The target was a peptidase A2 domain-containing protein from Cyanophyceae, possibly a single domain of it.

Target sequence: MLDGQKFPYKIIDTSSSMVDRMPYVPITLGLNGRSLNTEGLIDTGASVNVLPYELGLQLGFIWENENLSVILAGNLAHCQARAVVVEGQVNPFPTVNLAFAWTQAPSTPLILGQANFLFEFDVCFSRSQSEFAVRPRTVV

Starting nanobody, numbered sequentially rather than by an antibody scheme: DVQLQESGGGLVQAGGSLRLSCAASGSILRFDTVGWWRQAPGKEREFVARIRYQIIKELADSVKGRFTISIDSAENTLALQMNRLKPEDTAVYYCFAEKGSDYWGQGTQVTVSS

Here is the predicted structure of the unmutated complex.
């Protein structure tokens, strides 16, 4: 296990009586002097980062002004998405630029996927200890 | 330090195709932006295509539908597939990469004859 900041898995009460634990990481998103403290689901199965519609609005994006369409995979493939770039900070690490597919899909979490969250950060999952570790990638 | 080397340029007849490649010292994926610009004689260097943050592909209007940009991770190269070439595409094509600082290749000549 490489050194990094450790975080607990978040308890998620899914349908009916199910309780699950998922690796949500606290993250601050920033744009043009606005900042939003939120949590993102680290999802190694997601090809891209996904930004929920309401969060994009809170950051100041206007849907009609963002014209670079992004094609999502899986459950979201039929949903509209537009590319946006924001600053992201996982405390205590430096801010990085994160590219998101900003989507109007209902009921999606903030997703931190392969491109580009998992390129900017290494993550080690210790599910049996209900924790995970995050560190910035090694600069080359 | 950072070195970018283009290849694949040449002479081709209108309607033909060429594939440009750009090799990078170190990983091509480390950059926030990689892409292609071109410069015709007597003109300003102009944007052709880019990939931002490994996912956001953007192409100039003049090449949409004809050119495709991609990264080949196994070969560690940035590629530009140019189809249905026109004489107006004649230019020196430059590989570009950016992570805080800008890096340019030396350029490769593409000449499209009518």
């Amino acid at each position: 296990m490489l050194d990094g900041q450790k975080f607990p898995y978040k308890i998620i009460d899914t349908s009916s009586s199910m309780v699950d634990r998922m690796p949500y990481v606290p993250i601050t998103l920033g744009l043009n002097g606005r900042s939003l403290n939120t949590e993102g689901l680290i999802d190694t199965g997601a090809s891209v980062n996904v930004l929920p519609y309401e969060l994009g609005l809170q950051l100041g994006f206007i849907w009609e002004n963002e014209n670079l369409s992004v094609i999502l995979a899986g459950n979201l493939a039929h949903c509209q998405a537009r590319a946006v770039v924001v600053e992201g900070q996982v405390n205590p690490f430096p801010t990085v630029n994160l590219a998101f597919a900003w989507t109007q899909a209902p009921s999606t979490p903030l997703i931190l996927g392969q491109a580009n969250f998992l390129f900017e950060f290494d993550v080690c999952f210790s599910r049996s200890q209900s924790e995970f570790a995050v560190r910035p990638r090694t600069v080359v | 330090d950072v070195q970018l080397q283009e290849s694949g340029g040449g002479l081709v007849q209108a309607g033909g195709s060429l594939r440009l490649s750009c090799a990078a010292s170190g990983s091509i994926l480390r950059f926030d932006t990689v892409g292609w610009w071109r410069q015709a004689p007597g003109k300003e260097r102009e944007f052709v295509a880019r990939i931002r943050y490994q996912i956001i592909k953007e192409l100039a209007d003049s090449v949409k539908g004809r050119f495709t940009i991609s990264i080949d991770s196994a070969e560690n190269t940035l590629a530009l597939q140019m189809n249905r070439l026109k004489p107006e595409d004649t230019a020196v094509y430059y590989c570009f990469a950016e992570k805080g600082s800008d890096y340019w290749g030396q350029g490769t000549q593409v000449t499209v004859s009518s």

Nothing was tested at the bench, so all structures and effects on binding here are computed predictions.

The first candidate carried Y53R in the nanobody's CDR2, and the calculation disfavored it relative to the starting design. An aromatic ring gave way to a flexible, positively charged side chain. Neither version could be placed reliably on the target, so there were no contacts to explain the decline. The starting design remained the current lead.

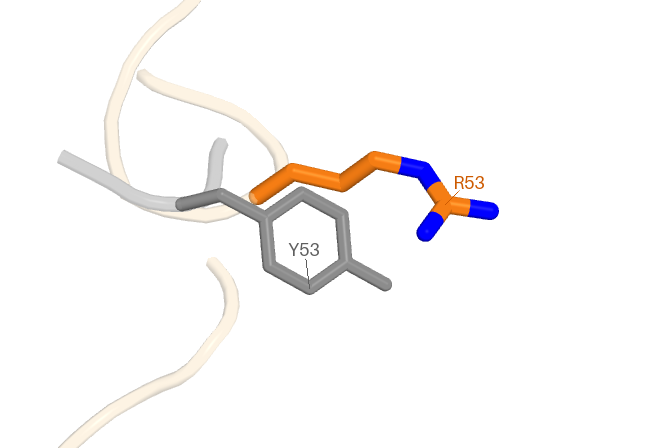
Y53R, with the old binder laid onto the new pose and no target residue near enough to draw; close-ups show the old side chain in gray, the new one in orange and target residues in blue. Throughout, dashed lines are the polar contacts of just the one model drawn; the text goes by what most predictions agree on, which may be fewer bonds.

I55F, also in CDR2, was strongly favored by the calculation. With Ile55 the nanobody had no dependable binding position, whereas Phe55 settled against the target's Val48, Val70, Ala99, Phe100 and Ala115. These are all nonpolar residues, drawn from both loops and strand. A broad, rigid ring probably covered this patch better than the shorter, branched isoleucine could, giving the nanobody an anchor. This candidate became the current lead.

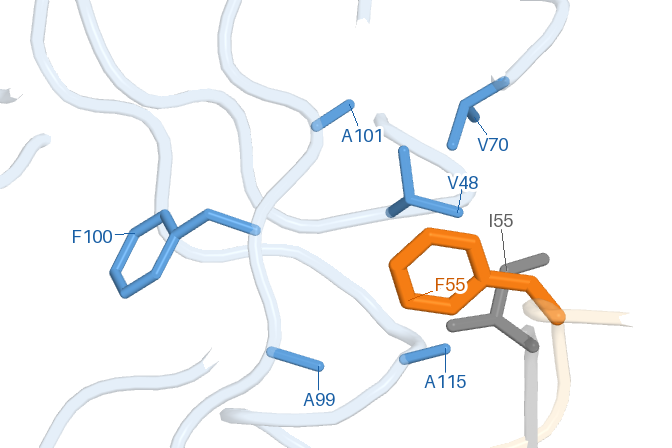
I55F with the target's Val48, Val70, Ala99, Phe100, Ala101 and Ala115.

The calculation heavily disfavored F55G. Glycine has no side chain to offer the hydrophobic patch, and with the ring gone, the model could no longer position the nanobody with confidence. Added backbone flexibility may have contributed, but the simplest inference was that the predicted binding mode depended on filling this site. Phe55 stayed.

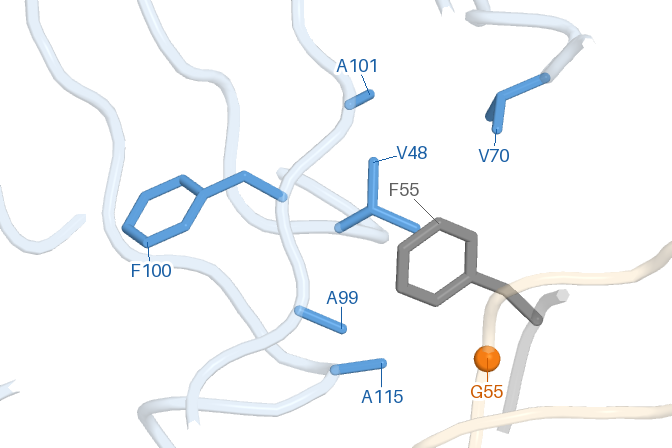
F55G with the target's Val48, Val70, Ala99, Phe100, Ala101 and Ala115.

In CDR1, R30K made no appreciable difference. The nanobody's Arg30 had only grazed the target's Phe119, Arg137 and Val140, and Lys30 kept just a faint contact with Arg137. The nanobody's Gln54 also lost its packing against target Ala115. Exchanging one long positive side chain for another at the rim apparently put little at stake, and the current lead kept Arg30.

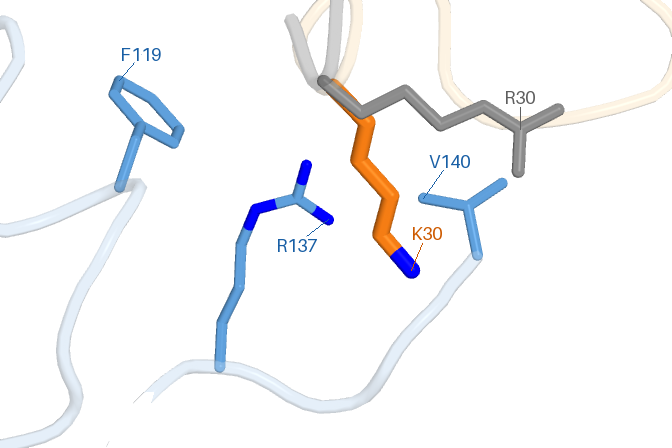
R30K with the target's Phe119, Arg137 and Val140.

S27Y, another CDR1 replacement, came out level with the current lead. Ser27 had made no lasting contact, while the larger Tyr27 reached the target's Phe119 and packed against it. Pairing aromatic rings is often useful, but this added contact brought no predicted advantage, perhaps because it was peripheral. The replacement was not kept.

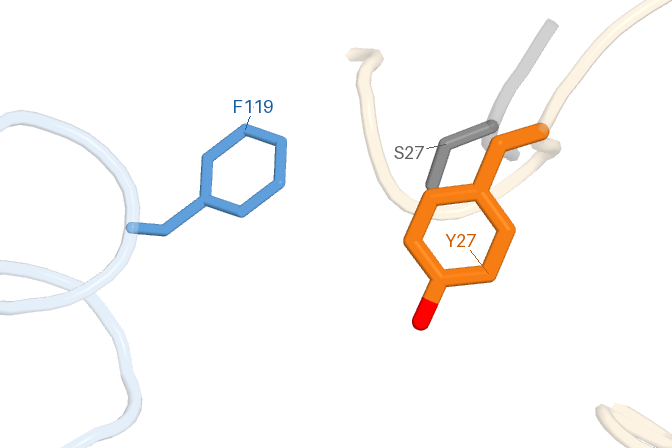
S27Y with the target's Phe119.

The calculation neither favored nor disfavored F55Y. Tyr55 still lay against the target's Val48, Val70 and Ala115, although the packing with Ala99 and Phe100 dropped away, as did that of the nanobody's Gln54 with Ala115. Tyrosine is phenylalanine with a hydroxyl added, so the shared ring presumably preserved the anchor despite the altered fit. The current lead retained Phe55.

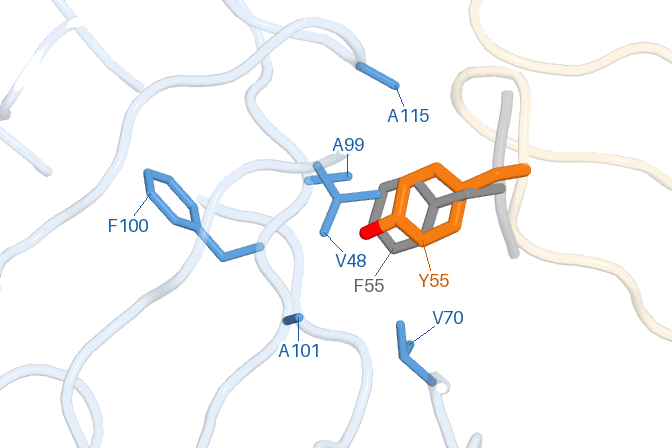
F55Y with the target's Val48, Val70, Ala99, Phe100, Ala101 and Ala115.

D102E in CDR3 left the prediction essentially unchanged. The replacement lengthened the side chain while preserving its negative charge, and neither Asp102 nor Glu102 engaged the target consistently. The contact between the nanobody's Gln54 and target Ala115 again disappeared without evident cost. Asp102 was retained.

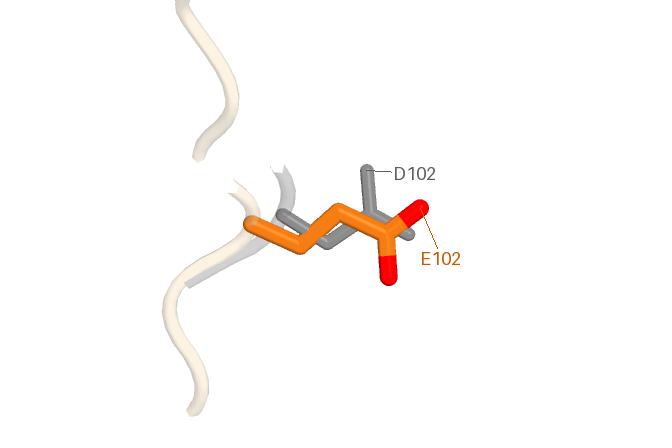
D102E, with no target residue near enough to draw.

With S27Q, the calculation showed no preference. Gln27 was longer than serine and still polar, but it likewise found no stable partner on the target. Over in CDR2, Tyr53 gained packing against target Asn116 while Gln54 lost it against Ala115. Those shifts did not add up to a benefit, and the current lead stood.

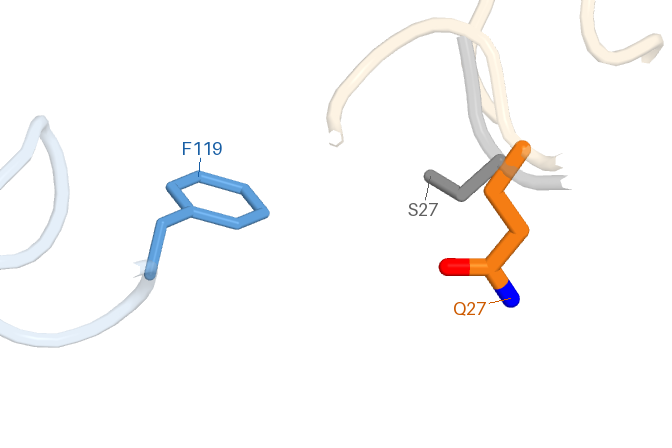
S27Q with the target's Phe119.

Q54A in CDR2 proved neutral. Gln54 had rested on the target's Ala115, whereas the small Ala54 only brushed Ala115 and Phe119. Removing the amide and most of the side chain was tolerated, suggesting that this position contributed much less than its neighbor Phe55. With nothing gained, Gln54 stayed.

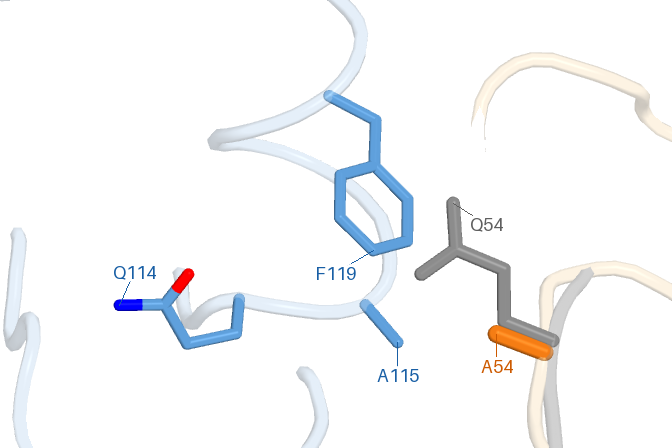
Q54A with the target's Gln114, Ala115 and Phe119.

K99R in CDR3 was favored by the calculation. The nanobody's Lys99 had formed a salt bridge with Glu120, on a target helix, while sitting close to the like-charged target Arg137. Arg99 kept both relationships, and the nanobody's Tyr53 gained a hydrogen bond to target Asn97. Arginine spreads its charge over a flat guanidinium group that can meet a carboxylate through paired hydrogen bonds, which may have suited Glu120 better. That was an inference, since the partners at position 99 did not change. This candidate, carrying Phe55 and Arg99, became the current lead.

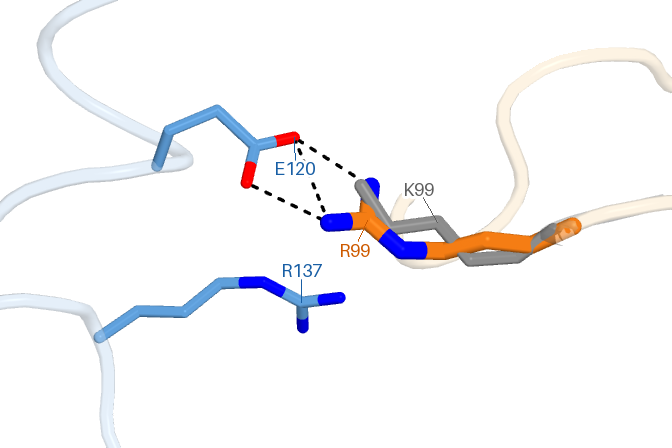
K99R with the target's Glu120 and Arg137.

D102E was then tried on this new background and was again neutral. As before, neither acidic side chain held a contact with the target, so the extra length seemed to have nothing to act on. The current lead kept Asp102.

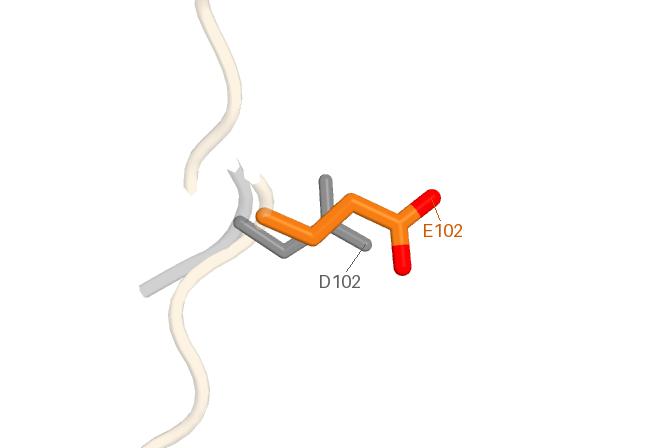
D102E in the Arg99 background, with no target residue near enough to draw.

Y53F was judged about equal to the current lead. The nanobody's Tyr53 had packed against the target's Val85, Asn97, Ala99 and Asn116 and hydrogen-bonded to Asn97. Phe53 lost that bond and the Asn116 contact but still covered Val85, Asn97 and Ala99, all strand residues. The hydroxyl therefore looked dispensable, which also made its hydrogen bond an unlikely explanation for the gain from K99R. Tyr53 was retained.

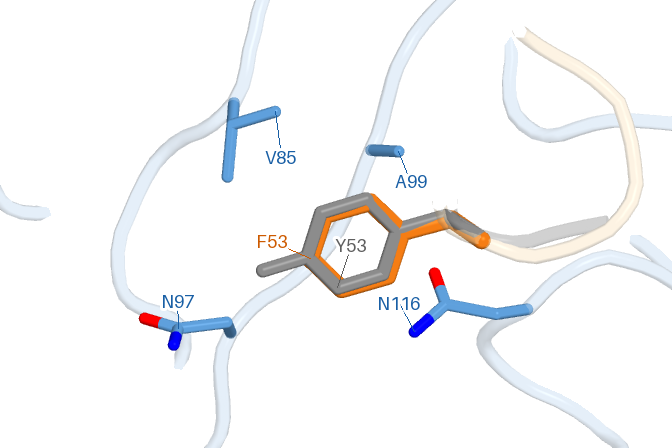
Y53F with the target's Val85, Asn97, Ala99 and Asn116.

K57T in CDR2 shifted the calculation in neither direction. Lys57 had only skimmed the target's Leu68, and the shorter, uncharged Thr57 did the same. Neither length nor positive charge appeared important at this marginal contact, and the replacement was set aside.

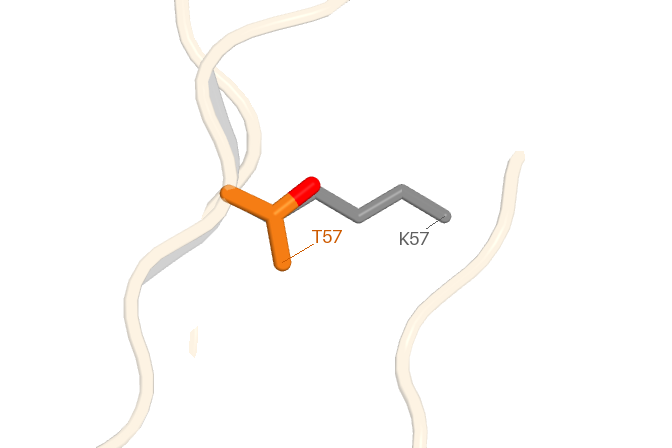
K57T, with no target residue near enough to draw.

For S101R in CDR3, the result was much the same as for the current lead. Ser101 had no persistent contact with the target, and Arg101 acquired none despite its reach. Extra positive charge in this loop seemed to offer nothing without an acidic partner, so Ser101 stayed.

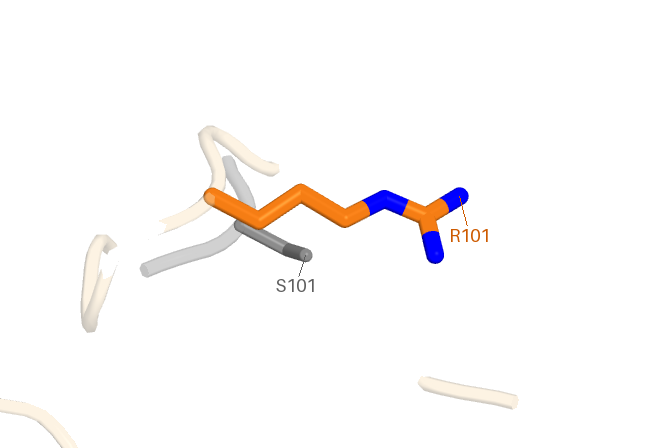
S101R, with no target residue near enough to draw.

R30V in CDR1 was neither favored nor disfavored. Arg30 had lightly touched the target's Phe119 and Arg137, while Val30 packed properly against Phe119 and removed a positive charge from the vicinity of Arg137. Both changes were chemically reasonable, yet as with Tyr27, more contact with Phe119 gave no predicted gain. The current lead was unchanged.

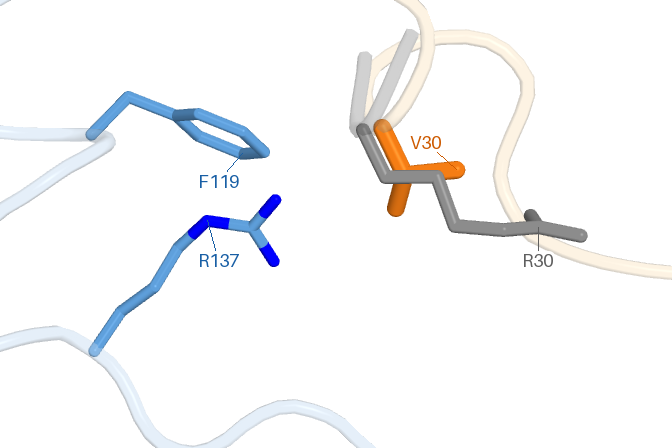
R30V with the target's Phe119 and Arg137.

The calculation disfavored F55M. Like Phe55, Met55 packed against the target's Val48, Val70, Ala99 and Phe100, but it traded Ala115 for Ala101, and the nanobody's Ile56 picked up a contact with target Ala99. The patch was thus still occupied, and the contacts alone did not clearly account for the decline. A flexible thioether chain may have filled the site less snugly than a flat ring, which would fit tyrosine being tolerated while isoleucine and glycine fared poorly. Phe55 was kept.

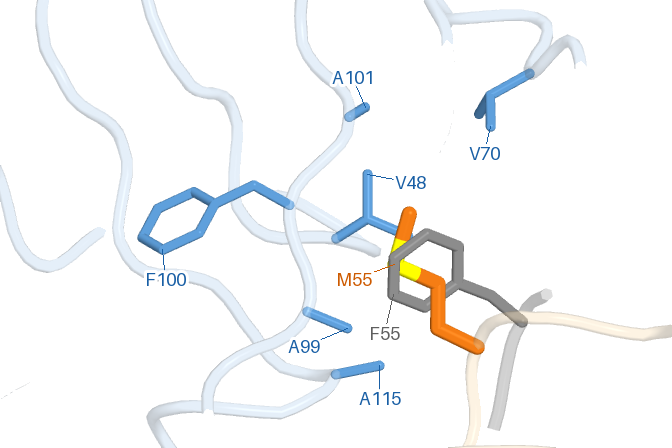
F55M with the target's Val48, Val70, Ala99, Phe100, Ala101 and Ala115.

The best design overall carried I55F and K99R. The calculation strongly favored it over the starting nanobody, although confidence in its predicted interface was only moderate.

Final sequence: DVQLQESGGGLVQAGGSLRLSCAASGSILRFDTVGWWRQAPGKEREFVARIRYQFIKELADSVKGRFTISIDSAENTLALQMNRLKPEDTAVYYCFAERGSDYWGQGTQVTVSS

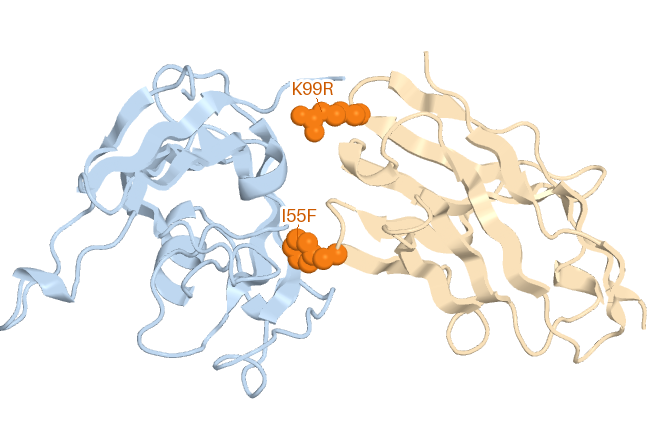
The whole final complex, with the target in pale blue, the nanobody in pale orange and the side chains that differ from the start as orange spheres.

Above all, the predictions favored an aromatic side chain at nanobody position 55, seated on the target's hydrophobic patch of Val48, Val70, Ala99, Phe100 and Ala115. Phenylalanine and tyrosine served about equally. Beside it, either of those rings at position 53 could cover target Val85, Asn97 and Ala99. At nanobody position 99, arginine was preferred to lysine opposite target Glu120, even with Arg137 nearby.

The remaining modelled packing came from the nanobody's Leu29 on target Phe119, Gln54 on Ala115, Ile56 on Ala83 and Glu58 on Leu68, while its Asp32 sat near the like-charged Glu120. Of these nanobody residues, only Gln54 was varied, and it tolerated alanine. The replacements tried at positions 27, 30, 57, 101 and 102 offered no advantage, even when they added packing on Phe119. The predictions argued against glycine, isoleucine or methionine at position 55, and against arginine at position 53, though that was tried only before the nanobody had a reliable pose.